# Nanobody Mutants Against a TIGR03086 Family Metal-Binding Protein: A Design Review

The target is a TIGR03086 family metal-binding protein from Actinomycetes; the chain shown may be one domain of it.

Target sequence: MPTPDAPPLDLDAPAIDLARLVLGVTEEHLSLPTPCRYPVSVLLVHLIGLSRAFTDAARKLDGPLTRSAPSSADVELAAGWREELPLRLAGLVGGWRDPAAWTGMTVAGGVELPGTVMGVVANNELVLHGWDLAVATGQQIRVAEANVAASWQMVSETPDDPAARRGLFGPVVPVEDQAPLLHRTLGAAGRDPGWVAGAR

The binder is a nanobody of 113 residues, numbered sequentially along the chain rather than by an antibody scheme.

Starting binder sequence: DVQLVESGGGLVQPGGSLRLSCAASESIVSKYSMAWYRQGPGEQRELVAVILKDGNIFYADSVKGRFTISRDNAKNMVYLLMSNLRPEDTAVYYCNRLRAGPWGQGTQVTVSS

Here is the predicted structure of the unmutated complex.
Amino acid sequence: MPTPDAPPLDLDAPAIDLARLVLGVTEEHLSLPTPCRYPVSVLLVHLIGLSRAFTDAARKLDGPLTRSAPSSADVELAAGWREELPLRLAGLVGGWRDPAAWTGMTVAGGVELPGTVMGVVANNELVLHGWDLAVATGQQIRVAEANVAASWQMVSETPDDPAARRGLFGPVVPVEDQAPLLHRTLGAAGRDPGWVAGAR
Amino acid sequence: DVQLVESGGGLVQPGGSLRLSCAASESIVSKYSMAWYRQGPGEQRELVAVILKDGNIFYADSVKGRFTISRDNAKNMVYLLMSNLRPEDTAVYYCNRLRAGPWGQGTQVTVSS
Repeated sequence: MPTPDAPPLDLDAPAIDLARLVLGVTEEHLSLPTPCRYPVSVLLVHLIGLSRAFTDAARKLDGPLTRSAPSSADVELAAGWREELPLRLAGLVGGWRDPAAWTGMTVAGGVELPGTVMGVVANNELVLHGWDLAVATGQQIRVAEANVAASWQMVSETPDDPAARRGLFGPVVPVEDQAPLLHRTLGAAGRDPGWVAGAR
Repeated sequence: DVQLVESGGGLVQPGGSLRLSCAASESIVSKYSMAWYRQGPGEQRELVAVILKDGNIFYADSVKGRFTISRDNAKNMVYLLMSNLRPEDTAVYYCNRLRAGPWGQGTQVTVSS
């Protein structure tokens, strides 16, 4: 089987947009809820952790960062997060630009997967959490169609049964077939595209 | 819920072969990426072989060249042909959809010298 000359999916667009969204977060935002049940501050901790883990996964590094399930509950957001998170996202993108990251087997979140699958998981985390952060902070997400399509393929193929979705997504939220692909993806990932902070 | 039942394990000598089978209770083998995992005594469960929905196949380095994953969509079956078995292949083997739980009982493979 020939090795690809370029990565199957480019993570630049969602990672660049997520970095932009992070820079738009104010101190007043940090306690606000998000669609993924984390407050903004905890989501930022989560994003730092996953950026480090997926960077290591791209390099086939198998250690504490990749073997542990992400845990954000007891971790305080570091004071320099505004500087750190964009750097971590750049490292993630750099790792997955290497076509070798998409081959063989790797580990993230304590889960072993083929590299070609793990890269799409990383894409999905960037897309979904990018939206979570954007809507929670009154910002606009800007993701490329290719990245949304990859997320859609992964999320729409996850069975709508509690056992298959445990630890991944909440129950499917119905979205009209004519809706933008991002909204259909969000619904399949258990997110309400109409979510607003403070809604009943 | 989907049931996945593993079979075909047993006691073999080093260098021997076994064929593991995984029967699914529903038509899921063609719809999902499928995988074999194993867990040795006192060890963490590890991924052994993957057959993706699109048919691409991947193996752990420790078994590459010795194990073969395959599936029969019509019979809703996944197989693991294990050749040139070594004592370190001793484990309980589990079949599942990739990235899914929970785990069943598995099938024991014991390679003894």

The target site combines three kinds of surface. Its oily part is formed by Leu113 and Pro114 on a strand and by Val117, Val121 and Met154 on helices. Beside it lies a tight patch of small residues, Ala163 and Ala164. Around these sit polar and charged groups, notably Glu157, Asp161 and Arg166.

Every effect reported here rests on how a structure prediction model scores the interface, so structures and outcomes alike are computed, not measured. The starting binder has no reliable placement on the target, so its contacts cannot be described. Each mutant is compared with the incumbent, the best design so far.

## 1. Mutations at Phe58, Ala100 and Pro102

This mutant has methionine in place of Phe58 in CDR2, and valine in place of Ala100 and tryptophan in place of Pro102 in CDR3. Predicted binding is greatly improved, and all three mutations are carried forward. The binder now has a confident placement. Its Met58 rests against the target's Gly104 and Pro114, Trp102 covers Ala163 and Ala164, and Val100 makes only light contact with Ala164. Added nonpolar surface probably helps, but the three mutations came together and none can be credited alone.

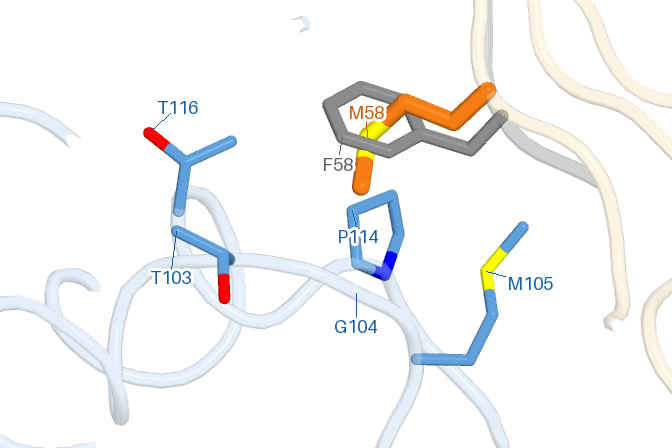
Methionine in place of Phe58, with the old side chain in gray, the new one in orange and the target's Thr103, Gly104, Met105, Pro114 and Thr116 in blue. These views use one predicted model apiece and draw its polar contacts as dashes; the text counts only contacts that most of the models share.

## 2. Mutations at Met58, Arg99 and Trp102

Here histidine stands in place of Met58, methionine in place of Arg99 and proline in place of Trp102. The mutant is expected to be a far weaker binder, and the incumbent stays. In the incumbent, the binder's Arg99 lies along the target's Leu113, Val117, Val121 and Met154, while Met58 and Trp102 hold the contacts described above. None of these survives in a pose the model trusts. Losing tryptophan's broad nonpolar surface may contribute, but the shares of the three mutations cannot be separated.

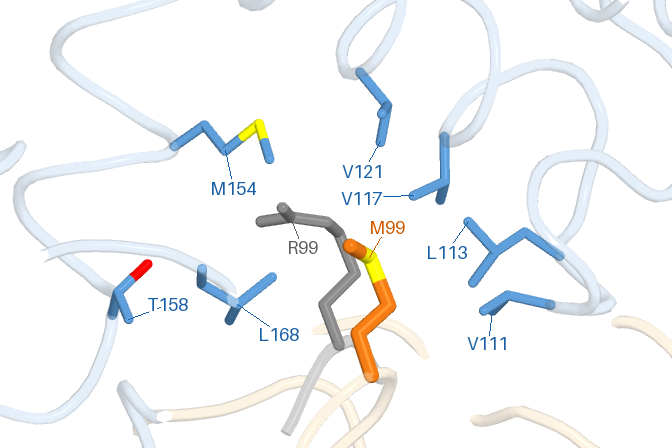
Methionine in place of Arg99, shown with the target's Val111, Leu113, Val117, Val121, Met154, Thr158 and Leu168.

## 3. Mutations at Ile57, Arg97 and Gly101

The next mutant carries phenylalanine in place of Ile57 in CDR2, and phenylalanine in place of Arg97 and aspartate in place of Gly101 in CDR3. Together they are expected to reduce affinity severely; the incumbent is kept. Before the change, the binder's Arg97 side chain hydrogen-bonds to the backbone of the target's Glu157 and rests on Pro159. Gly101 pairs backbone to backbone with Ala164, and Ile57 just grazes Met1. Afterwards no placement is reliable. Phenylalanine cannot replace arginine's side-chain hydrogen bond, which is a plausible part of the loss, though not a proven one.

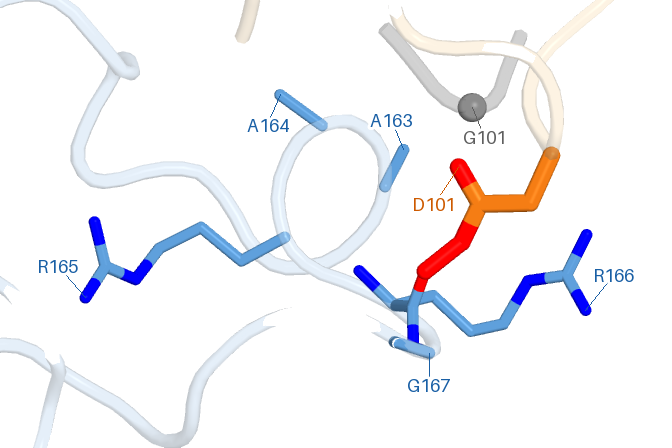
Aspartate in place of Gly101, shown with the target's Ala163, Ala164, Arg165, Arg166 and Gly167.

## 4. Mutation at Arg99

This mutant has a single mutation, leucine in place of Arg99. It is expected to be a stronger binder, by a clear margin, and becomes the incumbent. Leu99 still sits against the target's Leu113, Val117 and Met154, although the contact with Val121 is no longer listed. Nearby, the binder's Val100 now settles more firmly on Ala164. An uncharged side chain probably suits this oily surface better than arginine, whose charge gains no partner there.

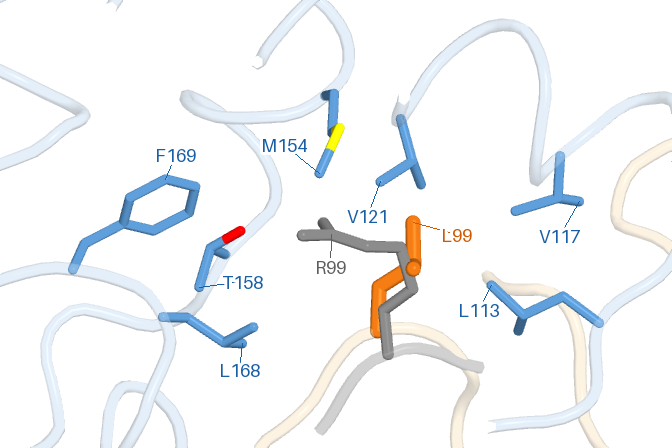
Leucine in place of Arg99, shown with the target's Leu113, Val117, Val121, Met154, Thr158, Leu168 and Phe169.

## 5. Mutation at Trp102

With arginine in place of Trp102, predicted binding is drastically reduced, and the incumbent is retained. The binder's tryptophan lies over the target's Ala163 and Ala164; with arginine, the model loses confidence in the whole arrangement. This mutation stands alone, so the loss belongs to it. Arginine probably fails because it lacks the wide aromatic surface that covers these small alanines.

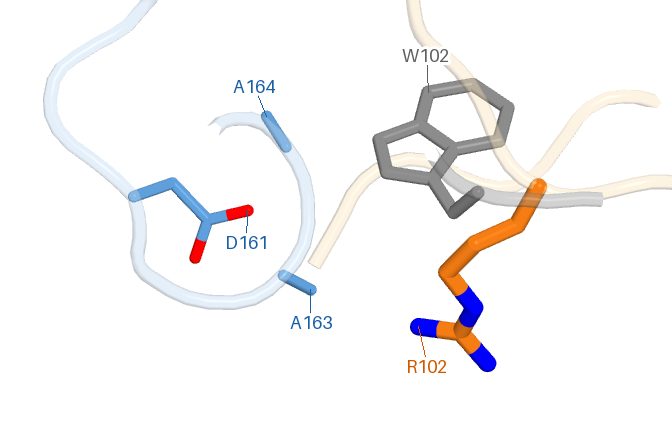
Arginine in place of Trp102, shown with the target's Asp161, Ala163 and Ala164.

## 6. Mutation at Leu99

Phenylalanine in place of Leu99 is expected to reduce affinity by a large amount. The incumbent does not change. Leu99 of the binder rests on the target's Leu113, Val117 and Met154, and phenylalanine leaves no dependable pose in which to look for those contacts. Both side chains are nonpolar, so polarity is not the issue; the larger, rigid ring may simply not fit where leucine does.

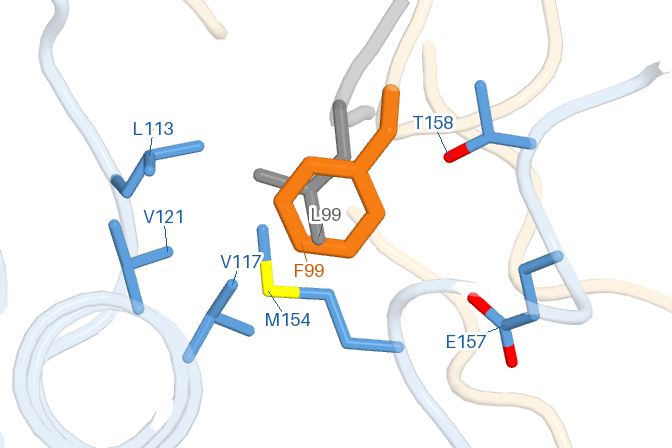
Phenylalanine in place of Leu99, shown with the target's Leu113, Val117, Val121, Met154, Glu157 and Thr158.

## 7. Mutation at Leu98

The neighboring CDR3 residue is tested next, with phenylalanine in place of Leu98. This mutant is expected to be a much weaker binder, and the incumbent holds. Leu98 in the binder lies against the target's Leu113 and Pro114. Phe98 instead meets Ala149 and Ala150, because the binder as a whole adopts a different pose. The bulkier ring perhaps cannot be accommodated at the original spot.

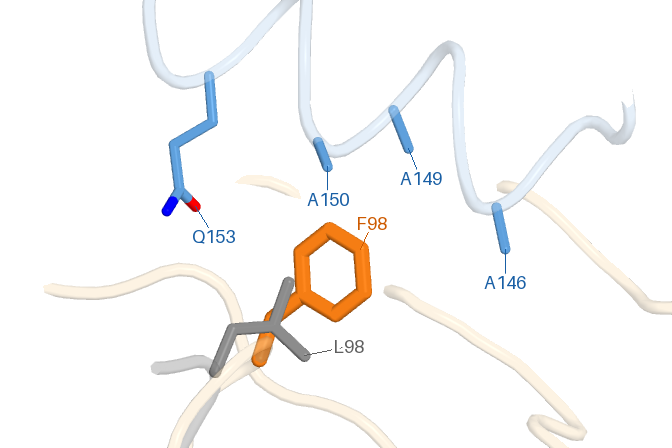
Phenylalanine in place of Leu98, with the old binder laid onto the new pose, shown with the target's Ala146, Ala149, Ala150 and Gln153.

## 8. Mutation at Ser30

The mutation is glycine in place of Ser30, in CDR1. Predicted binding is plainly improved, and this mutant becomes the incumbent. Yet neither the binder's old serine nor its new glycine keeps a steady contact with the target. The contacts therefore do not explain the gain, and its cause stays open.

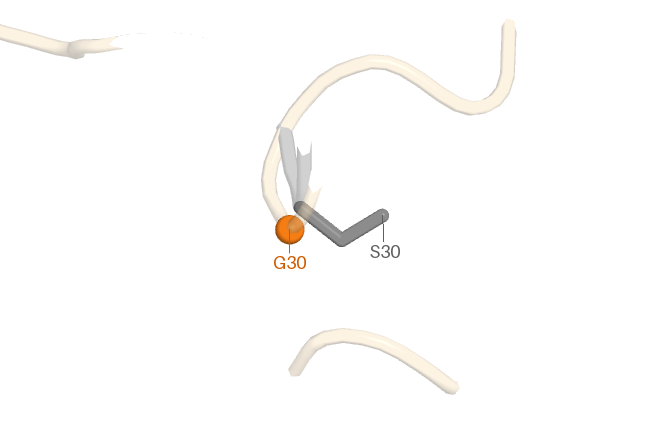
Glycine in place of Ser30, with no target residue close enough to be drawn.

## 9. Mutation at Val100

Isoleucine in place of Val100 makes a mutant whose predicted binding is far worse than the incumbent's, so valine is kept. The binder's Val100 sits on the target's Ala164. Isoleucine is equally nonpolar and only slightly larger, yet no reliable placement remains. Space beside Ala164 may be too tight for the extra carbon.

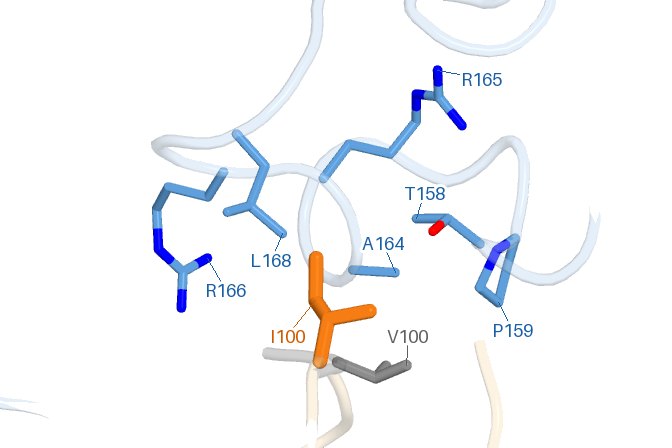
Isoleucine in place of Val100, laid onto the earlier design's pose, shown with the target's Thr158, Pro159, Ala164, Arg165, Arg166 and Leu168.

## 10. Mutations at Leu52, Ile57 and Leu99

Three mutations are combined: isoleucine in place of Leu52 and aspartate in place of Ile57, both in CDR2, and phenylalanine in place of Leu99. The mutant is expected to bind far more weakly, and the incumbent remains. In that incumbent, the binder's Leu52 lightly touches the target's Pro114, Thr116 and Val117, Ile57 has no steady contact, and Leu99 reaches Leu113, Val117, Val121 and Met154. All of this is lost with the confident pose. Phenylalanine at 99 already failed alone in mutant 6, so it may account for the result; the two CDR2 mutations remain unjudged.

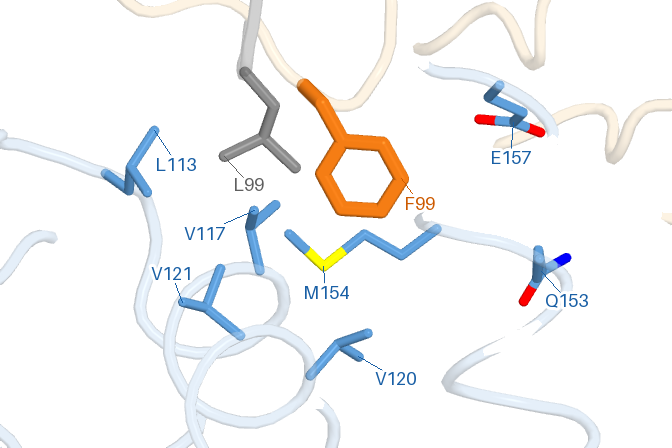
Phenylalanine in place of Leu99, shown with the target's Leu113, Val117, Val120, Val121, Gln153, Met154 and Glu157.

## 11. Mutation at Leu99

Now phenylalanine in place of Leu99 is tried by itself, this time in a binder carrying Gly30. Affinity is again expected to fall sharply, and the incumbent is unchanged. The binder's leucine has the target's Leu113, Val117, Val121 and Met154 around it, whereas phenylalanine yields no trustworthy pose. As before, excess bulk is the likeliest reading.

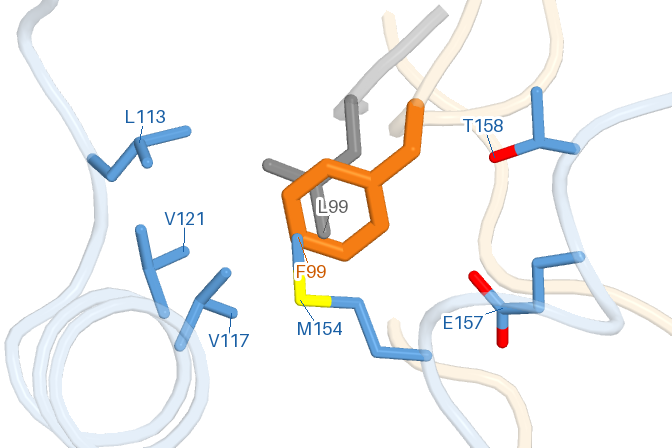
Phenylalanine in place of Leu99 in the Gly30 binder, shown with the target's Leu113, Val117, Val121, Met154, Glu157 and Thr158.

## 12. Mutation at Leu52

In CDR2, phenylalanine in place of Leu52 gives a mutant with severely reduced predicted binding; leucine stays. The binder's Leu52 has only slight contact with the target's Pro114, Thr116 and Val117, but replacing it costs the confident pose. A larger ring may crowd a position that tolerates only a light touch.

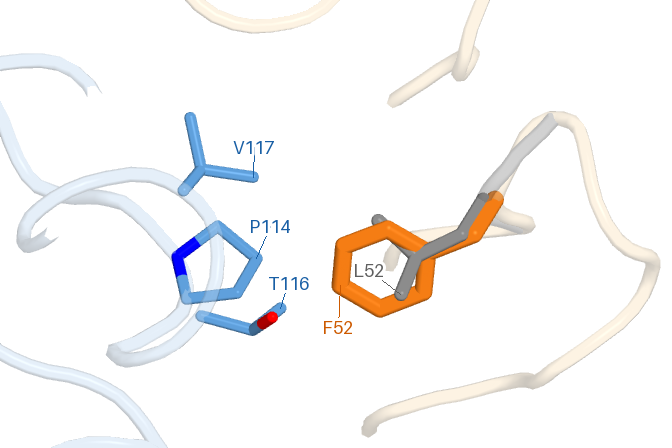
Phenylalanine in place of Leu52, laid onto the earlier design's pose, shown with the target's Pro114, Thr116 and Val117.

## 13. Mutation at Lys53

Isoleucine in place of Lys53 is expected to weaken binding greatly, leaving the incumbent in place. Lys53, in the binder's CDR2, forms a salt bridge with the target's Glu157. Isoleucine has no charge to offer that glutamate, which probably explains much of the loss. No confident pose remains to show what replaces the contact.

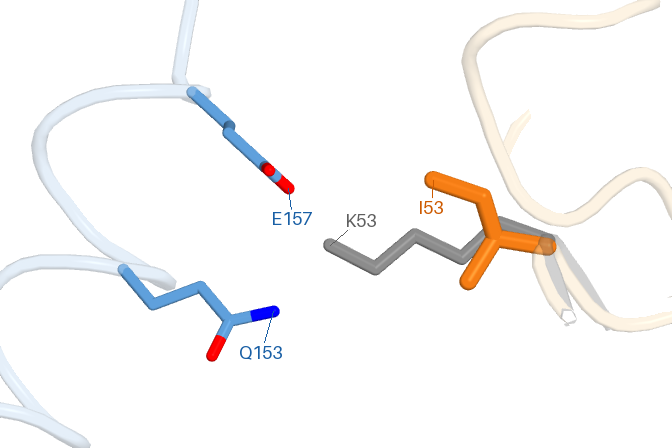
Isoleucine in place of Lys53, laid onto the earlier design's pose, shown with the target's Gln153 and Glu157.

## 14. Mutation at Gly101

Serine in place of Gly101 reduces predicted binding, though less drastically than many earlier mutations, and the incumbent stands. The binder keeps its backbone-to-backbone hydrogen bond with the target's Ala164. The serine side chain even adds one to the backbone of Arg166. The listed contacts thus do not explain the decline: an extra hydrogen bond is no guarantee of a better interface.

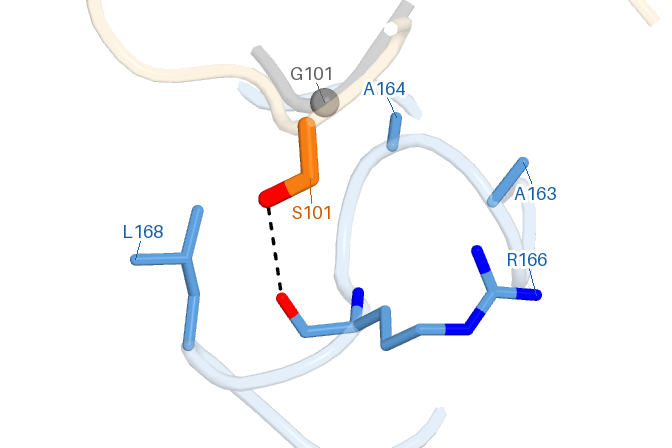
Serine in place of Gly101, shown with the target's Ala163, Ala164, Arg166 and Leu168.

## 15. Mutation at Gly101

The same position receives histidine in place of Gly101. This mutant too is expected to be a weaker binder, by a clear but not extreme margin, and glycine is kept. Histidine rests on the target's Leu168, while the backbone hydrogen bond between binder residue 101 and Ala164 disappears. The new contact apparently does not repay that loss, perhaps because the side chain is too large here.

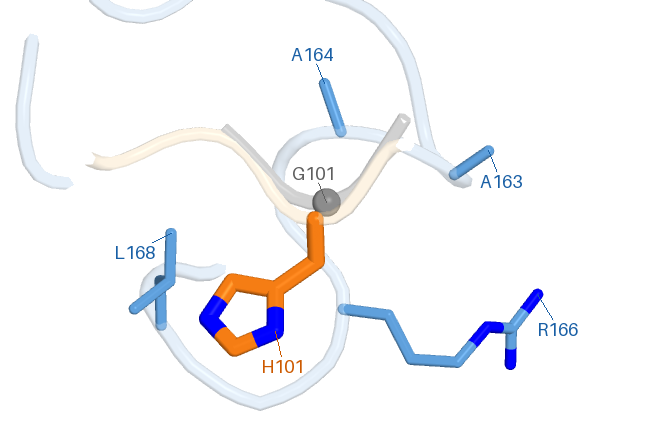
Histidine in place of Gly101, shown with the target's Ala163, Ala164, Arg166 and Leu168.

## The best design

The overall best is the mutant from trial 8, carrying Gly30, Met58, Leu99, Val100 and Trp102. It is predicted to bind far better than the starting binder, with a confident interface.

Final binder sequence: DVQLVESGGGLVQPGGSLRLSCAASESIVGKYSMAWYRQGPGEQRELVAVILKDGNIMYADSVKGRFTISRDNAKNMVYLLMSNLRPEDTAVYYCNRLLVGWWGQGTQVTVSS

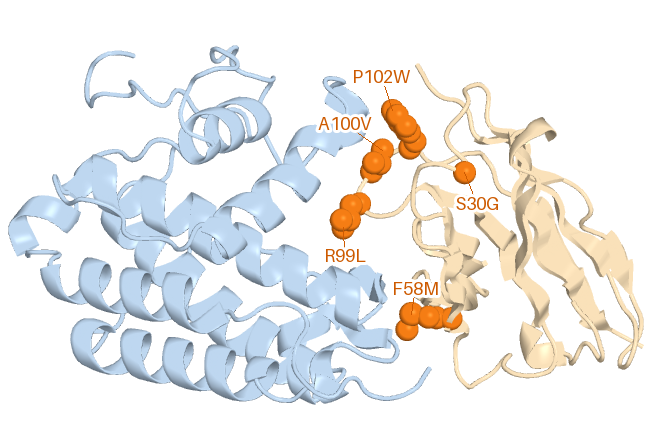
The whole final complex, with the target in pale blue, the binder in pale orange and the side chains that differ from the start as orange spheres.

## What this target wants from a binder

The predictions favor a CDR3 that is nonpolar but closely sized. At 99, leucine suits the target's oily surface of Leu113, Val117, Val121 and Met154 better than arginine, and phenylalanine fails there repeatedly. Leucine is also preferred at 98, where phenylalanine shifts the pose. Position 100 favors valine against Ala164, with isoleucine already too much. Position 102 wants tryptophan, which in the final model covers Pro159 and Ala164 and hydrogen-bonds to Asp161; arginine is a poor substitute. Glycine is the best choice found at 101, since serine and histidine both lower predicted binding.

Polar contacts matter at the edge. Lys53 should keep its positive charge for the target's Glu157. Arg97 is worth keeping for its contacts with Glu157 and Pro159, although its only replacement was tested alongside other mutations. In CDR2, leucine at 52 is favored over phenylalanine, while methionine at 58 looks suitable but was never isolated. Glycine at 30 helps for reasons the contacts do not show.

Some framework contacts are untested but worth preserving: Tyr37 hydrogen-bonds to the backbone of the target's Glu112, and Leu47 rests on Met105, Glu112 and Leu113. One possible weak point is the binder's Asp1, which sits near the like-charged Asp161. Overall, the predictions advise against adding bulk to the snug CDR3 positions, removing the charge at 53, or trading away Trp102.